The target is a DUF2487 domain-containing protein, possibly just one domain of it.

Target sequence: MKWIVKDVEQFEQAREYVDTGVIPLLSISAAKEMKTVVEQGEFIELLSMELEREYKGRVLLLPAFTYLVESQKNEKGRLQEWTNHLQKQGFKHIAYVTSDFSWKEDMQELQGDLFWFPSLALEQFSDQAKREVIHAHIKNIMVTLEEKWGR

Starting minibinder: SSEDVEKLKEIIKEIIEEAMESSGGDISKIMQKVMDELFELKKKYGKDAIIDAAEEIIEELEEEEPDEEEEKKKKILKMIAKIYRVNYEADV

The predicted pose of the binder on its target:
Amino acid sequence: MKWIVKDVEQFEQAREYVDTGVIPLLSISAAKEMKTVVEQGEFIELLSMELEREYKGRVLLLPAFTYLVESQKNEKGRLQEWTNHLQKQGFKHIAYVTSDFSWKEDMQELQGDLFWFPSLALEQFSDQAKREVIHAHIKNIMVTLEEKWGR
Amino acid sequence: SSEDVEKLKEIIKEIIEEAMESSGGDISKIMQKVMDELFELKKKYGKDAIIDAAEEIIEELEEEEPDEEEEKKKKILKMIAKIYRVNYEADV
């Protein structure tokens, strides 16, 4: 399920099955490392969209949680608020998808599962090659999520 | 100390080699394993020591004749340094 009106209109009928929230964690910067930060964001957005497509009946893809890369240490409380809200609304599983490894230090205080992936320089790949790489990463996420869903 | 830096470099080399062996050449899987192991080293040695050690290993590898395995190790080390600079910039 995407964050669009068309999908939400059917949500009440699917509420029992759509029990996993996916929150993309997307950093921004216009400083020296801007290109790397933009590459990280492009990769995570593409990965998150394909993950929703594979699990359309079970996953709600949220808008990206967006933050300044230099201020990531200050964002834990806001992400916890998103997580708490989704849990209160019946989302039993929360997945964070990111290329920003610094979030690993906050996982003891966050109740979701962190899925970190190194970003790829996607501009060097054809559209078909991008999908193949992204599909391989989705398989890795699927193993972990399916294991949690079967518990 | 100089002994501590050489020790850190040896640990990083072992982490990379083990990850390459177990991951069948998949760069993303290699990086996931390497970064998980480096997470504990960062607590002990700090961000700057890991960056410095990675760059010293890169310099050592550039003094050798290139081969496919050495080029892959350099790529992994460059990714480590880049991640630590970008995603731990605010870390003190």

All structures and binding effects described here are computed, not measured.

## Round 1

Q: What is your best estimate of how F39E and D91N affect binding?

A: They weaken it, by this estimate. Phe39, on the binder's second helix, rests against target Phe101, Lys104 and Glu105. Glutamate gives up that packing and sits near Glu105, where like charges probably repel. In the binder's tail, D91N removes a salt bridge to target Lys73. The starting design remains the reference.

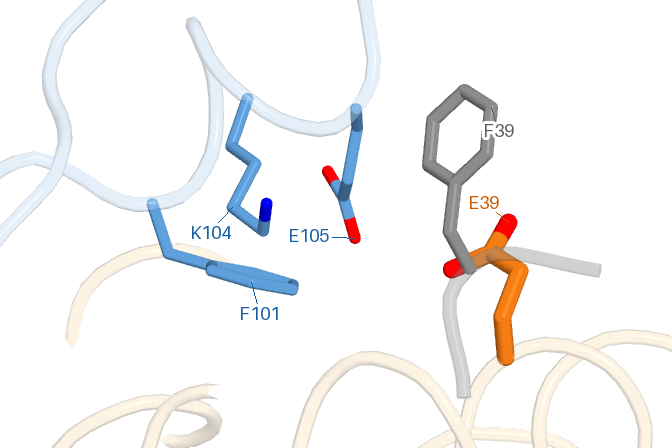
F39E beside target Phe101, Lys104 and Glu105, with the old side chain gray, the new one orange and target residues blue. Dashes in these pictures mark polar contacts in a single prediction; the text follows the consensus of the predictions, so the two can differ.

## Round 2

Q: Is predicted binding lower or higher after M35Q, M79F and V92S?

A: Much lower, with no reliable bound arrangement. Binder Met35, on the second helix, lies against target Phe101 and Trp116, aromatic rings that polar glutamine may suit poorly. Binder Met79 and Val92 only graze the target in the reference, which stays unchanged.

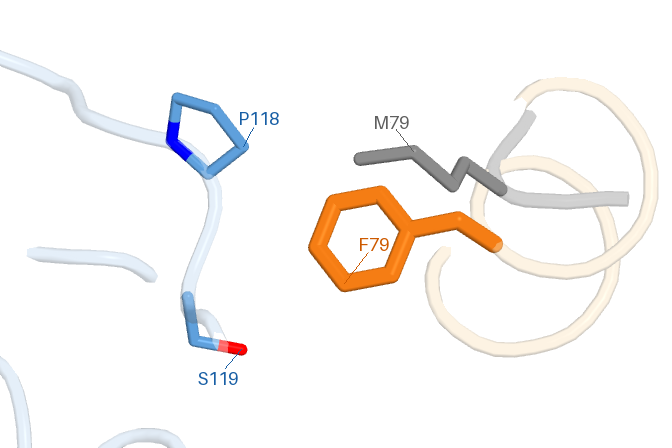
M79F near target Pro118 and Ser119.

## Round 3

Q: Tighter or looser predicted binding after K29H and I83L?

A: Looser. The binder's new His29 hydrogen-bonds to target Asn140. On its fourth helix, however, Leu83 loses isoleucine's contact with target Trp116, and nearby Asn87 loses hydrogen bonds to target Gln40 and Asp100. These losses may outweigh the gains. Neither substitution is kept.

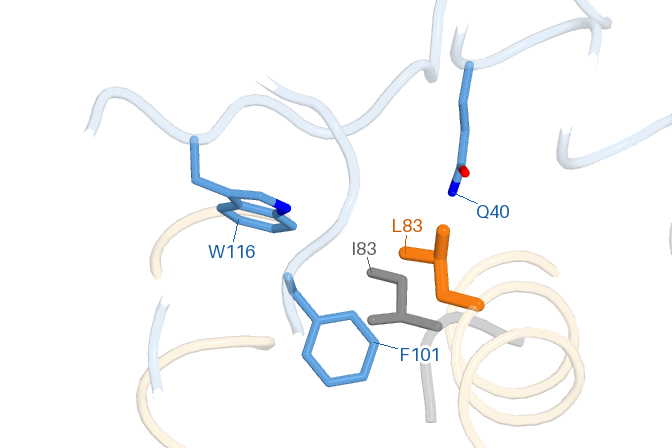
I83L among target Gln40, Phe101 and Trp116.

## Round 4

Q: Do M31Y, Q32V and I83W make this a weaker binder?

A: Yes, far weaker by prediction, and the model cannot place it confidently. All three original residues touch target Trp116. Valine cannot reproduce binder Gln32's side-chain hydrogen bond to the Trp116 backbone, and the larger rings may crowd the site. The reference stands.

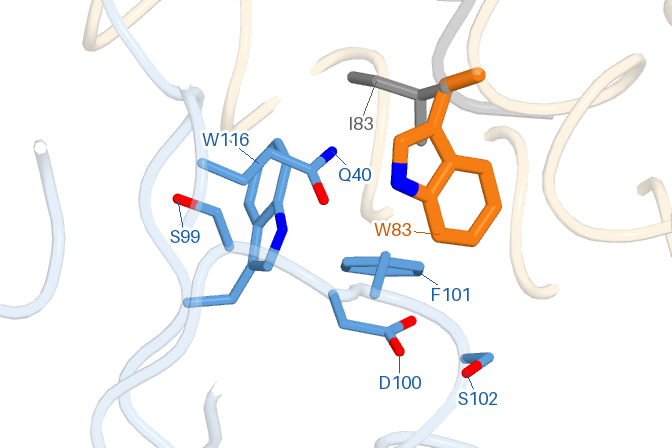
I83W overlaid on the earlier pose, near target Gln40, Phe101 and Trp116.

## Round 5

Q: Would S28N, F39I and N87K disrupt binding?

A: No, they are predicted to enhance it. Binder Asn28 leans on target His137 instead of hydrogen-bonding to it, and Ile39 retains a nonpolar contact with target Phe101. In the tail, Lys87 leaves target Gln40 and Asp100, lying against Val69 and hydrogen-bonding to Gln72 and Ser102. Binder Ile83 also gains contact with Phe101. No substitution can be credited alone, and all three enter the reference.

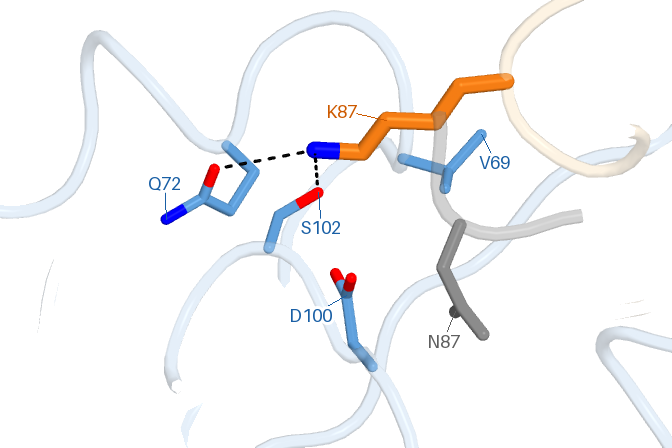
N87K near target Val69, Gln72, Asp100 and Ser102, with the old binder overlaid on the new pose.

## Round 6

Q: Would Q32Y, M35L and I39N be a step backward?

A: Yes, predicted binding worsens sharply, and no credible complex emerges. In the reference, these second-helix positions cover target Trp116 and Phe101. Losing glutamine's hydrogen bond, methionine's flexibility or isoleucine's nonpolar surface could each contribute. All three substitutions are dropped.

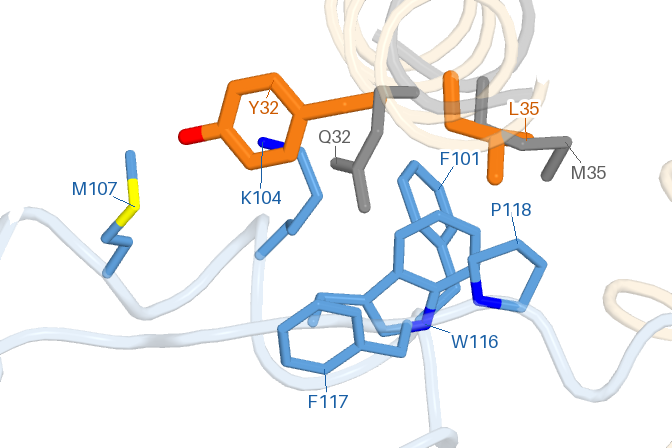
Q32Y and M35L near target Phe101, Lys104 and Trp116.

## Round 7

Q: By your best estimate, do N28D, M31L and M35Q strengthen, weaken or preserve binding?

A: They weaken it greatly, by this estimate, leaving the binder's placement uncertain. Binder Asn28 and Met31 normally meet target His137 and Pro118. M35Q again puts a polar group where methionine covers target Phe101 and Trp116, making it a suspect, though never tested alone. The reference holds.

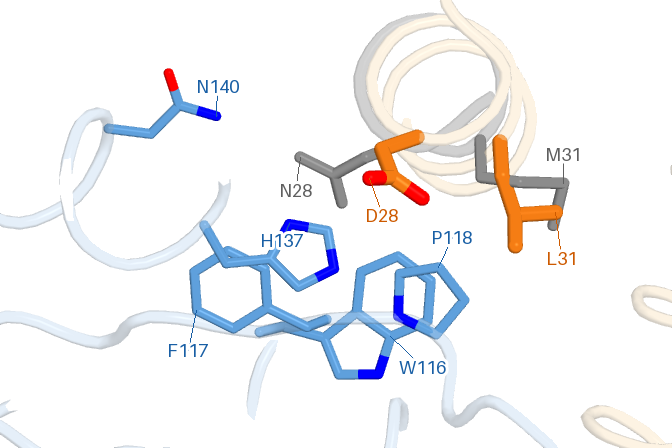
N28D and M31L overlaid on the earlier pose, near target Trp116, Pro118 and His137.

## Round 8

Q: Is modelled binding lower or higher after M31W and A90T?

A: Lower. Binder Trp31 keeps methionine's contact with target Pro118 and also reaches Ala121, while Thr90 only brushes target Glu70, against which alanine sits closely. These contacts do not clearly explain the decline. Neither substitution is retained.

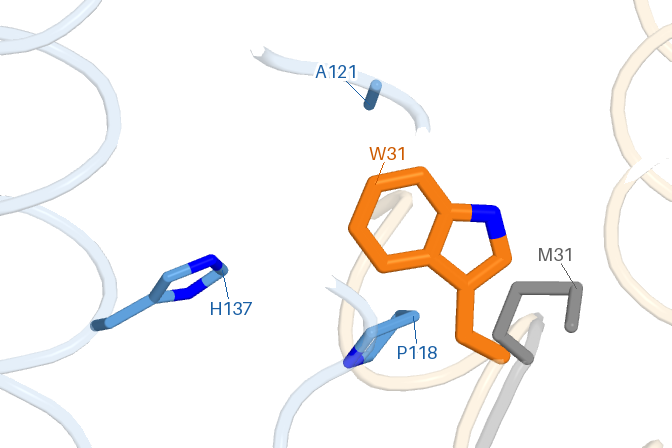
M31W beside target Pro118, Ala121 and His137.

## Round 9

Q: Tighter or looser modelled binding after Q32L and K87M?

A: Far looser, without a dependable pose. Both substitutions replace hydrogen-bonding side chains with nonpolar ones. That probably costs binder Gln32's bond to the target Trp116 backbone and Lys87's bonds to target Gln72 and Ser102. The reference is unchanged.

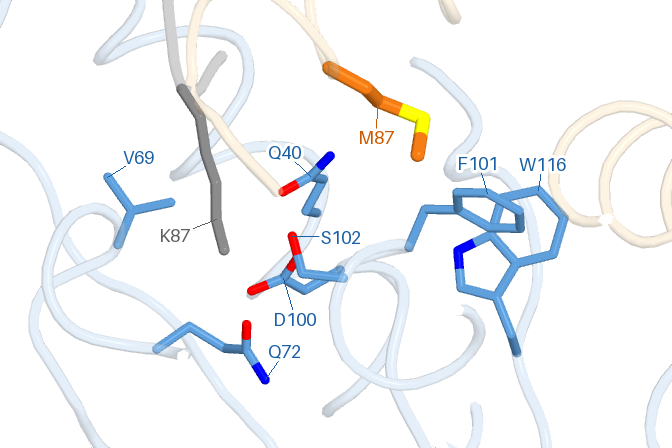
K87M overlaid on the earlier pose, near target Val69, Gln72 and Ser102.

## Round 10

Q: Do M35E, V86K and E89I weaken this binder?

A: Yes, severely in the prediction, which finds no convincing complex. Charges replace binder Met35, against target Phe101 and Trp116, and binder Val86, against target Thr36 and Val37. Burying either charge is likely costly, and removing binder Glu89's possible repulsion with target Glu33 does not rescue the design. None is kept.

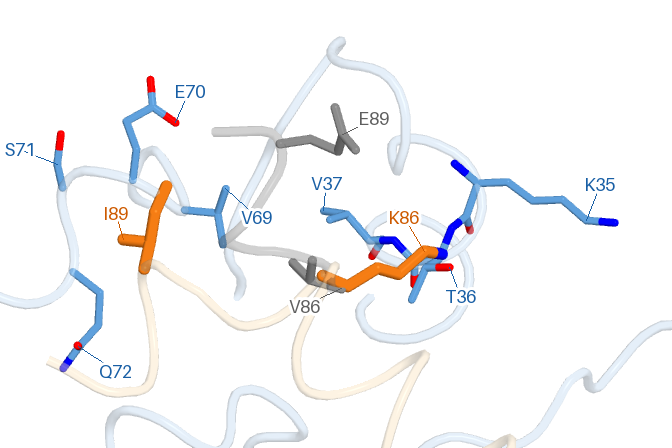
V86K and E89I overlaid on the earlier pose, near target Thr36, Val37 and Glu70.

## Round 11

Q: Would N28H and M31R disrupt binding?

A: Yes, predicted binding is badly disrupted, and the docking becomes unreliable. Arginine brings a charge where binder Met31 meets nonpolar target Pro118, while histidine adds bulk where Asn28 meets target His137. Either could be responsible, and both are discarded.

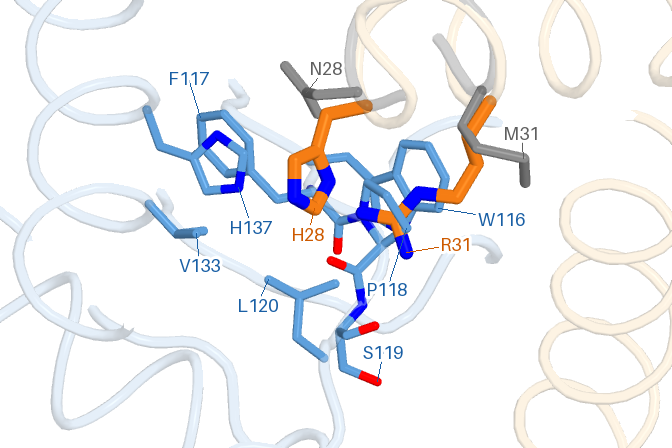
N28H and M31R overlaid on the earlier pose, near target Phe117, Pro118 and His137.

## Round 12

Q: Would K82R and I83Y be a step backward?

A: Yes, a large one by prediction. Binder Arg82 preserves the salt bridge to target Glu39 but loses contact with Thr36. Binder Tyr83 stays against target Phe101 and gains hydrogen bonds to Ser102, but leaves Trp116. A large ring may fit poorly here, though the contacts hardly explain so steep a fall. The reference stays.

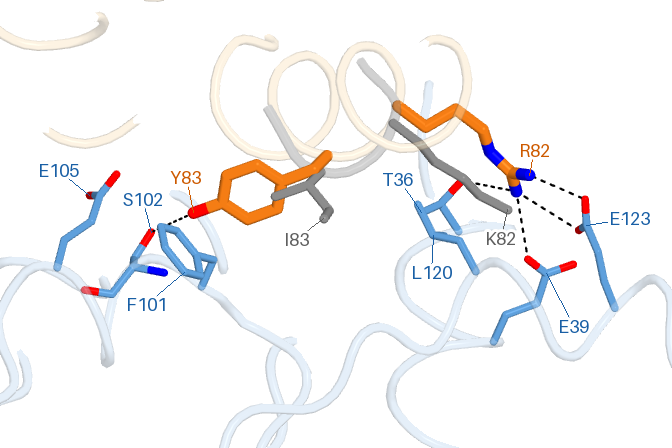
K82R and I83Y near target Thr36, Glu39, Phe101 and Ser102.

## Round 13

Q: What is your best estimate of how I83T and K87N affect binding?

A: They strengthen it, by this estimate. The smaller binder Thr83 keeps target Phe101 while releasing Trp116. Asn87, the starting residue restored, gives up lysine's contacts and forms no lasting replacements. Since contacts are only lost, they leave the gain unexplained. Both substitutions join the reference.

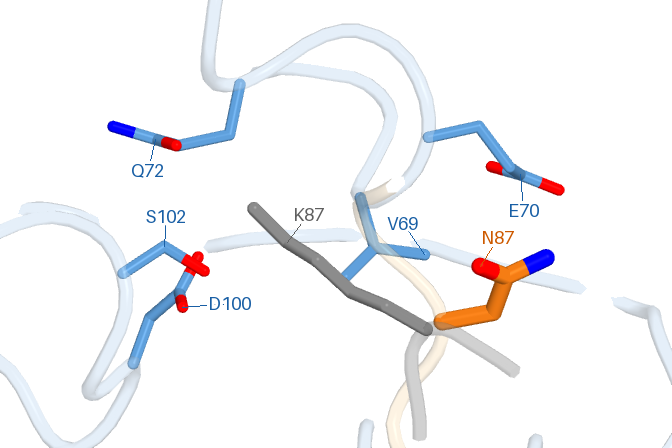
K87N near target Val69, Gln72 and Ser102.

## Round 14

Q: Is computed binding lower or higher after Q32L and K42Y?

A: Much lower, with no trustworthy placement. Leucine again cannot supply binder Gln32's hydrogen bond to the target Trp116 backbone, and tyrosine lacks the charge for binder Lys42's salt bridge to target Glu105. Both losses plausibly matter. Neither substitution carries forward.

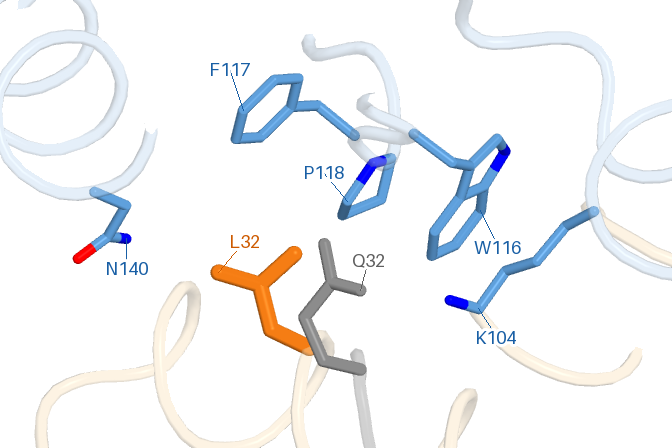
Q32L near target Trp116, Phe117 and Pro118.

## Round 15

Q: Tighter or looser computed binding after I39M and A90G?

A: Tighter. Binder Met39 keeps isoleucine's contact with target Phe101 and extends to Glu105, so its longer, flexible side chain may cover this surface better. Gly90 just skims target Lys73, where alanine has no lasting contact. Their separate effects are unknown, and both enter the reference.

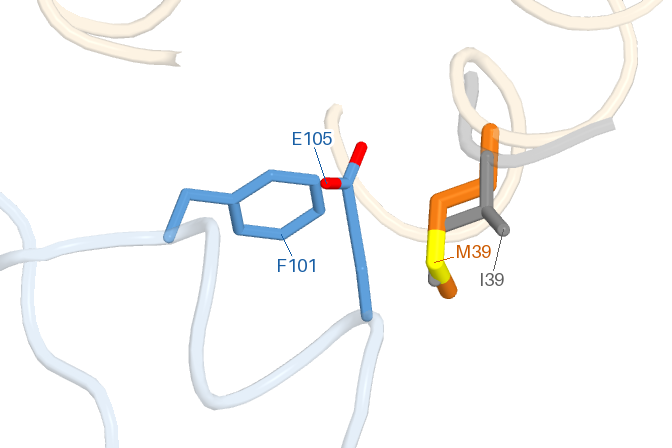
I39M beside target Phe101 and Glu105.

## Round 16

Q: Do Q32H and Y84F make this a weaker binder?

A: Yes, much weaker by prediction. Binder His32 retains glutamine's packing and backbone hydrogen bond with target Trp116, while Phe84 loses tyrosine's faint contacts with target Phe101 and Glu105. Binder Asn87 also shifts from its current hydrogen-bond partners, target Ser102 and Glu105, to Gln40. The size of the drop is not evident from these contacts. The reference holds.

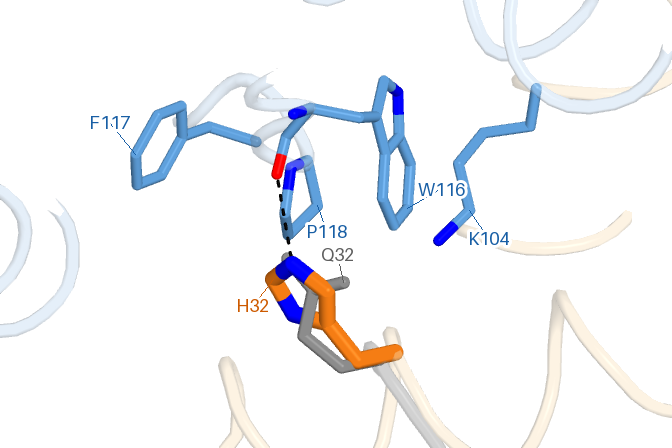
Q32H near target Lys104, Trp116 and Pro118.

## Round 17

Q: Would N87D and G90A disrupt binding?

A: Yes, predicted binding is reduced. Binder Asp87 still hydrogen-bonds to target Ser102, but trades asparagine's bond with Glu105 for a probably repulsive pairing of negative charges. Ala90 loses glycine's light touch on target Lys73. Neither substitution is kept.

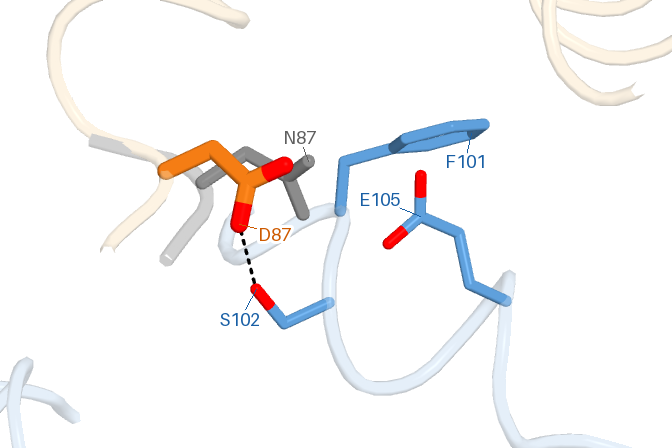
N87D beside target Phe101, Ser102 and Glu105.

## The overall best design

The round 15 design is the best, with a confidently modelled interface and far better predicted binding than the start. It carries S28N, F39M, I83T and A90G.

Final sequence: SSEDVEKLKEIIKEIIEEAMESSGGDINKIMQKVMDELMELKKKYGKDAIIDAAEEIIEELEEEEPDEEEEKKKKILKMIAKTYRVNYEGDV

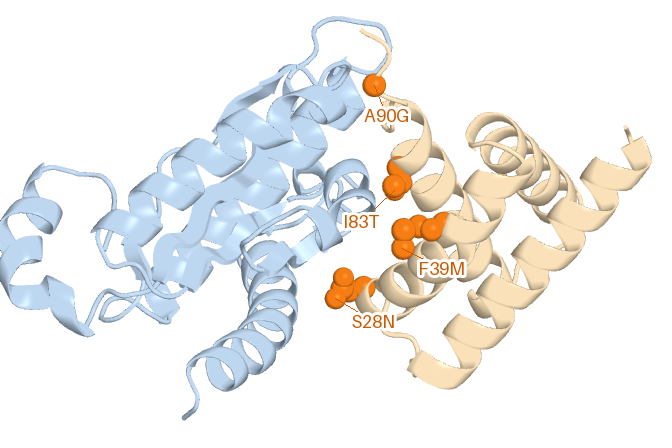
The final complex, with the target pale blue, the binder pale orange and side chains that differ from the start as orange spheres.

## What this target wants

The predictions favor a second helix that covers target Phe101, Trp116 and Pro118. Binder Met31 and Met35 supply flexible nonpolar surface, and Gln32 hydrogen-bonds to the Trp116 backbone. Every design changing one of these three fares worse, although always alongside other substitutions. Binder position 39 favors a hydrophobic side chain against Phe101, with methionine in the best design, while Asn28 rests on target Phe117 and His137.

Around this patch, the favored design pairs binder Asp36, Lys42 and Lys82 with target Lys104, Glu105 and Glu39, respectively. Its fourth helix places a small Thr83 against target Phe101 and Val86 against target Glu33 and Thr36. In the tail, position 87 does best with a polar hydrogen-bond donor such as asparagine.

The predictions argue against polar or charged residues at binder position 35, large rings at 31 or 83, and acidic residues at 39 or 87, close to target Glu105. An extra contact alone is no assurance of better predicted binding.